The target is a bacterial YceI family protein: MWQRFELDPGRSEVRVVAQSSLHPIEATAKSVTGSFVATINKNDEVELPRGREAAGSLRIESSEFHSGNPLLDRETRRRLDTRRHPTIEGVLTGATATAGGYLLRGEVTCMGVTREVRGEVRLEARDGTIALHGSHGFDIRDWGIKPPRLLALKVHPDVEVQLQAVAIEVDG

The starting design is a 64-residue minibinder: MFDDLSPEEKFFLKIIIAYLSFYIVKHKLSTAAFDALLDLAAEVFDEDDDDIDELGDYFEKKLN

Predicted complex (target, then binder):
């Protein structure tokens, strides 16, 4: 029987790692929200509906990325155009089981541009919750995002996006 | 401290900060020095300050 799980915003975050002209830059968005359909089987293994029956969504406030430097965060907000596009949204469109978890397919909308994405995720059952770990590389120019620049610091367009989340079963 | 500076004095400080950012990167100096320079920049440049983009463009063209 398929159940609905919701991300716990207090235990769910997205971290972006980008190379730059100087050293790697890390920015983290906390309070990631979303939901998906899954079941935890008798062996405490997480199962997702296969193929197009996979269902889920993800939402990030685009202004919530923090790098530790307020000028870089301002530049990031400008490059993401957070006033006109306050959310980054993902919709799960497919799932294929792999030896280590699932290969997910989805559509990510950022800056009003929607692109198909793929990424592997590992899902672990923990005391009736599901821990999610995923990482995938993206070229931010696919969404029309110009790489941030702050004086001599230039951020490269190829970024690694890491999801770390905990999901809780909900009634309905 | 920087609130006591005239607009002209503040602008010269912005020029110095922008120049040094490119100098540090060009000569592969300390990343800690660059990070400290960015902390200083956060105190001198306002969040809506177009000078940071303009000076960055100027010195990138001039020095690279």
């Amino acid at each position: 029987m398929w159940q609905r799980f919701e991300l716990d915003p207090g235990r769910s975050e997205v971290r972006v790692v980008a190379q730059s002209s100087l050293h790697p830059i890390e920015a983290t968005a906390k309070s990631v929200t979303g939901s998906f359909v899954a079941t935890i089987n008798k062996n405490d293994e997480v199962e997702l509906p296969r193929g197009r029956e996979a269902a889920g969504s993800l939402r990030i406030e685009s202004s919530e990325f923090h790098s530790g430097n307020p000028l870089l965060d301002r530049e990031t907000r400008r490059r993401l155009d957070t006033r006109r596009h306050p959310t980054i949204e993902g919709v799960l469109t497919g799932a294929t089981a792999t030896a280590g978890g699932y290969l997910l397919r989805g559509e990510v909308t950022c800056m009003g541009v929607t692109r198909e994405v793929r990424g592997e995720v590992r899902l672990e059952a923990r005391d009736g919750t599901i821990a999610l770990h995923g990482s995938h590389g993206f070229d931010i120019r696919d969404w029309g995002i110009k790489p941030p620049r702050l004086l001599a610091l230039k951020v490269h367009p190829d970024v690694e996006v890491q999801l770390q989340a905990v999901a809780i079963e909900v009634d309905g | 401290m920087f609130d006591d500076l005239s607009p002209e004095e503040k602008f010269f400080l912005k020029i110095i900060i922008a120049y040094l950012s490119f100098y540090i990167v060009k000569h592969k100096l300390s990343t800690a020095a660059f990070d400290a320079l960015l902390d200083l920049a956060a105190e001198v440049f306002d969040e809506d300050d177009d000078d940071i983009d303009e000076l960055g463009d100027y010195f990138e063209k001039k020095l690279n």

The site combines target loop residues L22 and H23, a stretch from G68 to R78 that runs into a helix, and a loop from R149 to K154 with a hydrophobic middle and basic ends. Binder helix 1 meets target L151 and A152, helix 2 reaches from target L22 and H23 to P70 and L71, and helix 3 offers acidic side chains to target R78, R149 and K154. All structures and effects on binding here are computed, not measured.

The first variant makes the binder edits F34L, I52T and D57E. In the starting design, F34 rests against target L22 and L153, I52 touches target L150 and L151, and D57 forms a salt bridge with target R149. The variant ranks far lower and is dropped. It cannot be placed reliably on the target, so there are no new contacts to read, though shrinking two hydrophobic side chains may remove needed packing.

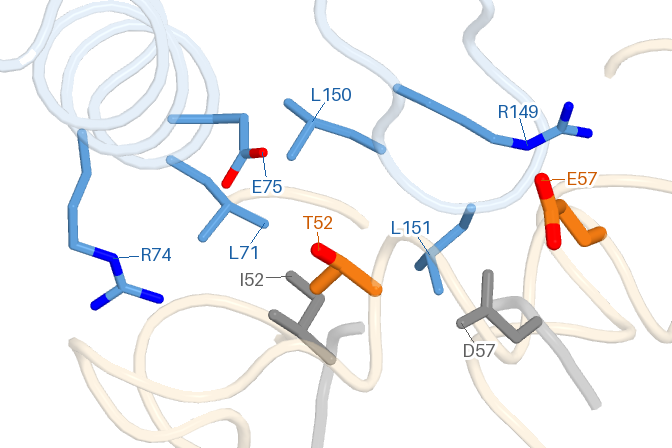
I52T and D57E near target R149, L150 and L151, with old side chains gray, new ones orange and target residues blue. Here and below, any dashes link polar atoms that lie close in one sampled model; the text goes by what most predictions agree on, which may be fewer bonds.

Again from the start come A18M and I52Y. Binder A18 only grazes target L151, while I52 lies against L150 and L151. The predicted gain is large, and this variant becomes the current lead. M18 now packs against target L151. Y52 touches target L71, E75, R149 and L151, and hydrogen bonds to the backbone of the last two. Tyrosine probably suits this spot because its ring can span the target's helix and loop while its hydroxyl adds polar bonding, although methionine may share the credit.

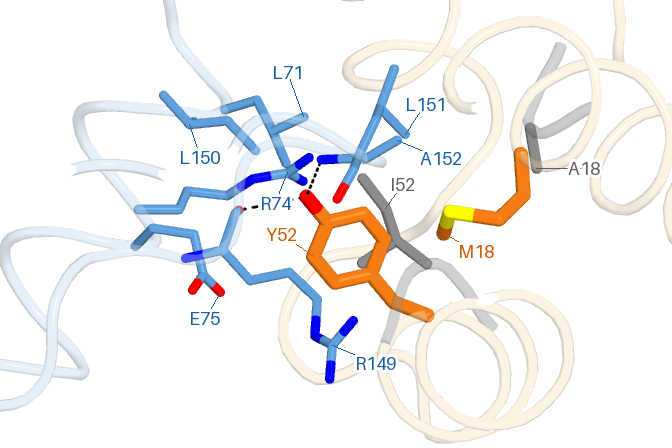
I52Y and A18M with target L71, E75, R149 and L151.

F34I, D35N and D39F all fall in helix 2. F34 contacts target L22, L151 and L153, while D35 and D39 hydrogen bond to target H23 and N69, respectively. The modelled interface improves, and all three edits are carried forward. I34 keeps target L22 and L153, N35 keeps the bond to H23, and F39 lies against N69 and P70. Covering the proline with an aromatic ring may help, as may shedding two charges at the interface.

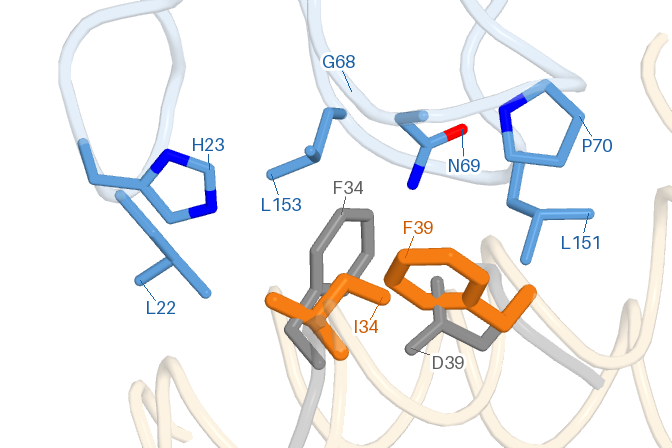
F34I and D39F with target L22, N69, P70 and L153.

The next variant combines M18Y, A41V and F45Y. Binder M18 and A41 both touch target L151, and the backbone of loop residue F45 bonds to target R74. The result is a large predicted loss, with no dependable model of the complex. Crowding around target L151 is one possibility, but no contacts are available to check it.

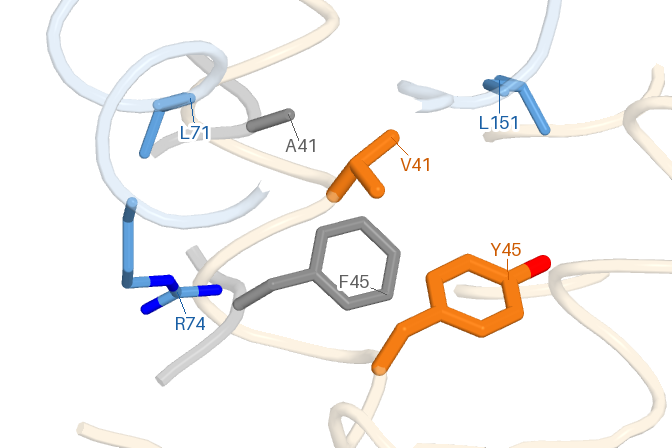
A41V and F45Y beside target L71, R74 and L151.

L38A shortens a helix 2 leucine that contacts target L71, L150 and L151, and E47R reverses the charge of a loop residue lying against target R74. The pair is inferior to the current lead by the score. A38 reaches only target L71, while R47 still touches R74 but sits near the positive R77. Binder N35 also loses its bond to target H23. Both thinner packing and charge repulsion are plausible causes.

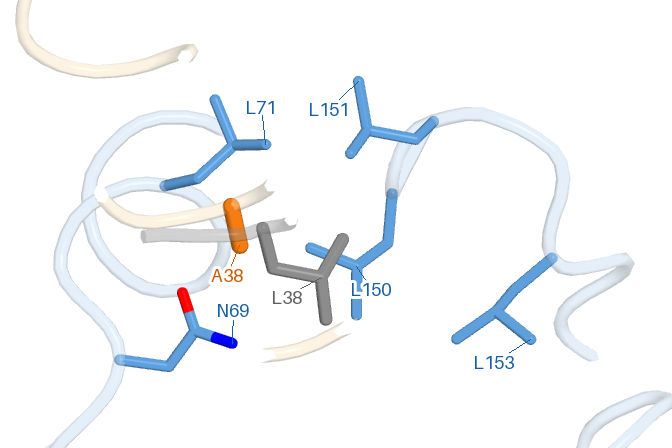
L38A among target L71, L150 and L151.

Consider next M18F, A36K and L38Q. M18 touches target L151, A36 has no consistent partner, and L38 sits among target L71, L150 and L151. This variant ranks higher and becomes the current lead. F18 stays on target L151, and K36 makes no lasting contact. Q38 hydrogen bonds to target N69 while still touching L71 and L151. Elsewhere, binder E60 recovers a salt bridge to target R149, though N35 loses its bond to H23. Glutamine seems suited to this partly polar, partly hydrophobic spot, but its contribution is not isolated.

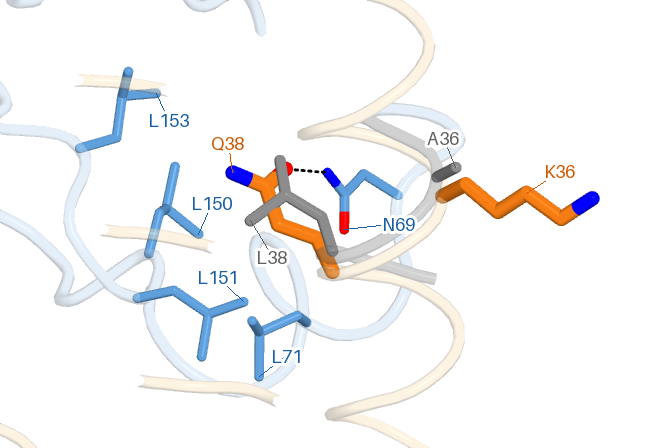
L38Q and A36K, shown with target N69, L71 and L151.

F18M, Q38W and E47D follow. In the current lead, F18 touches target L151, Q38 bonds to target N69, and E47 rests on target R74 while pairing with R77. The combination is computed to be strongly unfavorable. M18 retains target L151, and D47 moves its salt bridge to R74. W38 touches target H23, N69, L71, L150, L151 and L153 and bonds to the L150 backbone, but the hydrogen bond to N69 is gone, as is the bridge from binder E60 to target R149. More contacts need not mean a better fit: the bulky indole may disturb its neighbors.

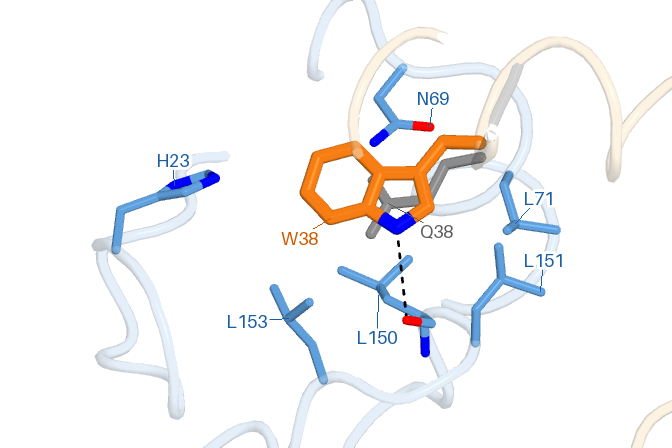
Q38W amid target H23, N69, L71, L150, L151 and L153.

In helix 3, G56I replaces a glycine that just brushes target R149, and E60F replaces the glutamate paired with target R149 and K154. The modelled interface deteriorates sharply. I56 packs against target R149 and F60 against A152, but both salt bridges from position 60 disappear. The added hydrophobic contact apparently cannot replace charge pairing here.

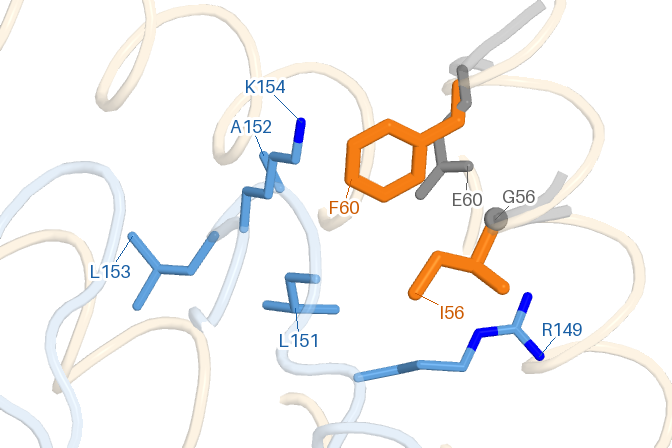
E60F and G56I facing target R149, A152 and K154.

F18Y and A41M change two binder residues that both lie against target L151. Together they rank lower than the current lead. Each keeps that contact, while Y18 adds a hydrogen bond to target R149 and M41 reaches target L71. The contacts do not explain the loss. Tyrosine at 18 again accompanies a larger residue at 41, so their effects cannot be separated.

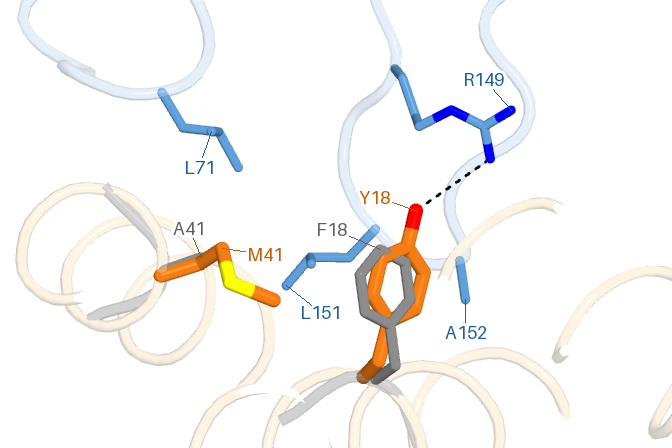
A41M and F18Y around target L71, R149 and L151.

Now take Y52W with E60Q. Y52 links the target's helix to the backbone of R149 and L151, and E60 pairs with target R149 and K154. The outcome is a predicted loss. W52 packs against the same residues as tyrosine, but trades the backbone bonds for one to target E75, and Q60 only skims the target loop. Losing either the backbone bonds or the salt bridges could account for this.

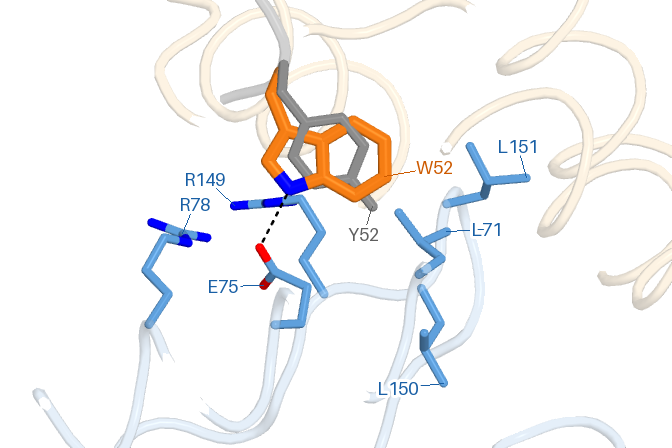
Y52W with target L71, E75, R149 and L151.

A41I enlarges the alanine next to target L151, and D53Y replaces an aspartate that bridges target R78 and R149. By the score, this variant is far inferior. I41 touches target L150 and L151, and Y53 hydrogen bonds to target E75, R78 and R79 while packing against R79 and R149. Binder Y52 loses target E75, and V25 loses L153. Neutral hydrogen bonds may be a poor exchange for salt bridges, and position 41 may have little room to spare.

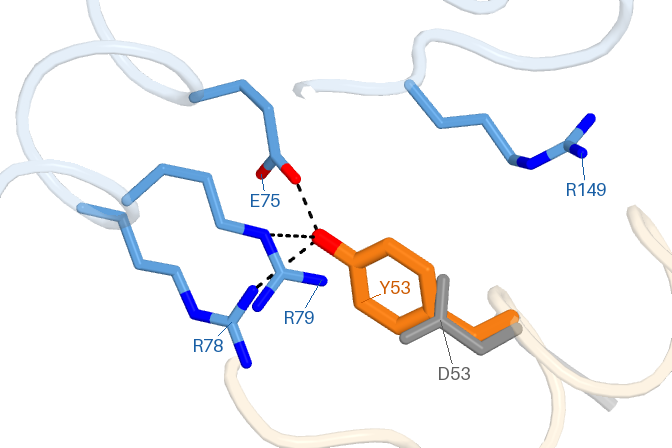
D53Y near target E75, R78, R79 and R149, with the old binder laid onto the new pose.

Three tyrosines enter with S30Y, E47Y and E60Y. Binder S30 scarcely reaches target L22, whereas E47 pairs with target R77 and E60 with R149 and K154. The variant ranks far lower, and no reliable placement on the target emerges. Removing two acids that face basic residues is a likely cause.

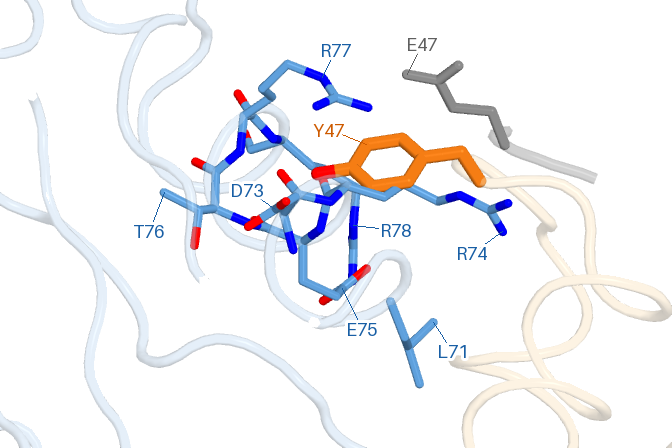
E47Y near target R74, R77 and R78, with the variant laid onto the earlier design's pose.

Another variant carries I17T, L37F and Q38E. I17 packs against target L151, L37 grazes it, and Q38 touches target L71 and L151 while bonding to N69. These edits are computed to be unfavorable. T17 and F37 make much the same contacts as before. E38 bonds to target H23 and N69 and keeps L71, but both it and binder Y52 stop packing against L151. A charge beside these leucines is probably harder to accommodate than a neutral amide.

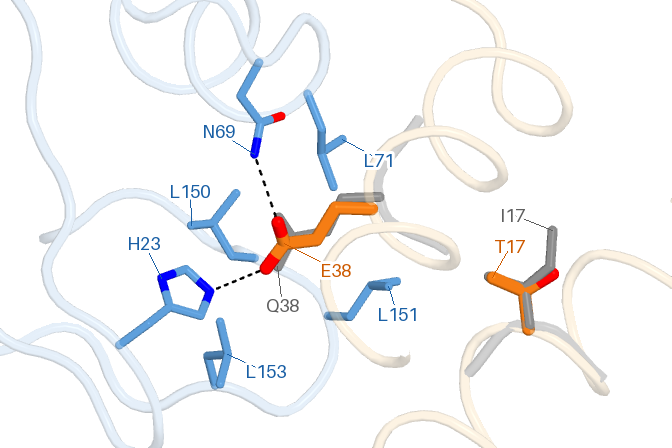
Q38E and I17T with target H23, N69, L71 and L151.

S30D and F45L alter the binder's loops, where S30 lightly contacts target L22 and the F45 backbone bonds to target R74. A large predicted loss follows. D30 has no stable partner, and L45 packs against target R74. That arginine gains a backbone bond from binder D46 but loses those from positions 42 and 45, along with its packing against E47. Binder K28 also leaves target L22. Both edits may act by changing the shape of the loops.

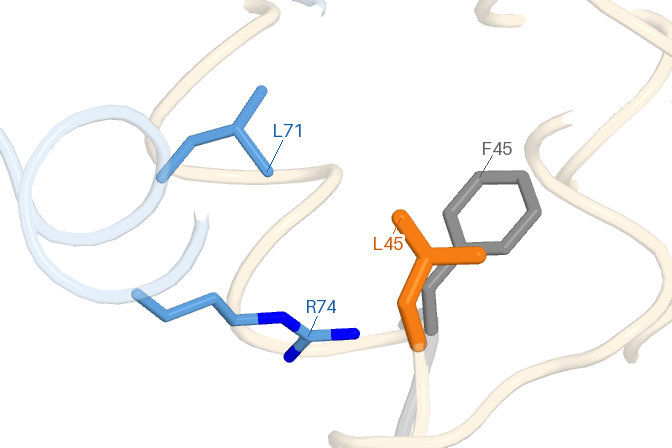
F45L beside target L71 and R74.

D53E and E60P act on two helix 3 acids, the first paired with target R78 and R149, the second with R149 and K154. The modelled interface deteriorates greatly, and the binder shifts on the target. E53 keeps only the bridge to target R149, and P60 holds no steady contact. Proline removes a charge and may also distort the helix, so the longer acid cannot be judged alone.

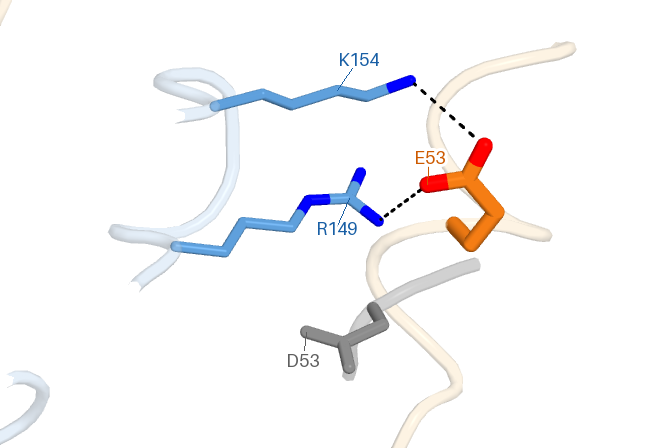
D53E with target R149 and K154, the old binder laid onto the new pose.

T31S, F39D and Y52Q each put in a smaller side chain. T31 touches target H23, F39 covers target N69 and P70, and Y52 contacts target L71, E75, R149 and L151. The variant ranks far below the current lead. S31 and D39 both lose steady contact. Q52 bonds to target E75 and the L151 backbone and touches L150, but lacks the ring's broad packing, and binder D53 now sits near the like charge of target E75. Packing lost at several points probably outweighs the new polar contacts.

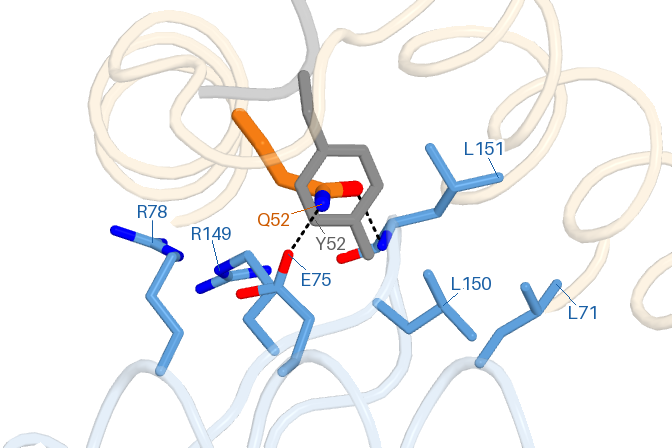
Y52Q among target L71, E75, R149, L150 and L151.

The best design overall is the lead reached with M18F, A36K and L38Q. It ranks far higher than the start, has a confidently predicted interface, and differs from the start by A18F, F34I, D35N, A36K, L38Q, D39F and I52Y.

Its sequence is: MFDDLSPEEKFFLKIIIFYLSFYIVKHKLSTAAINKLQFLAAEVFDEDDDDYDELGDYFEKKLN

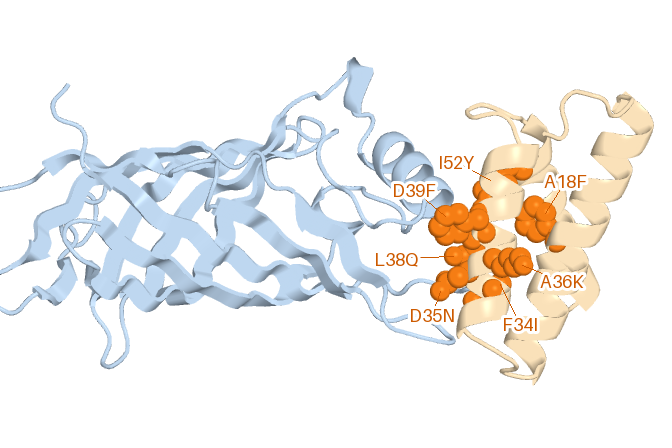
The whole final complex, with the target pale blue, the binder pale orange and side chains that differ from the start as orange spheres.

The predictions favor a binder that surrounds target L151, here with I17, F18, S21, Q38, A41 and Y52. Since every variant combines edits, the preferences at single positions are inferences. Binder position 52 favors tyrosine, which packs between the target's helix and loop and bonds to the loop backbone. Position 38 favors a medium-sized neutral side chain that can bond to target N69, position 39 a ring over target P70, and position 41 a small residue. Binder V25 and I34 add hydrophobic cover for target A152, L153 and L22.

Around this core, the predictions favor acids: binder E47 for target R77, and D53, D57 and E60 for target R78, R149 and K154. They also favor keeping the backbone bonds from binder A42 and F45 to target R74. They disfavor variants that remove those acids, enlarge A41, put alanine, tryptophan or glutamate at 38, or exchange Y52 for tryptophan or glutamine, even when new contacts appear.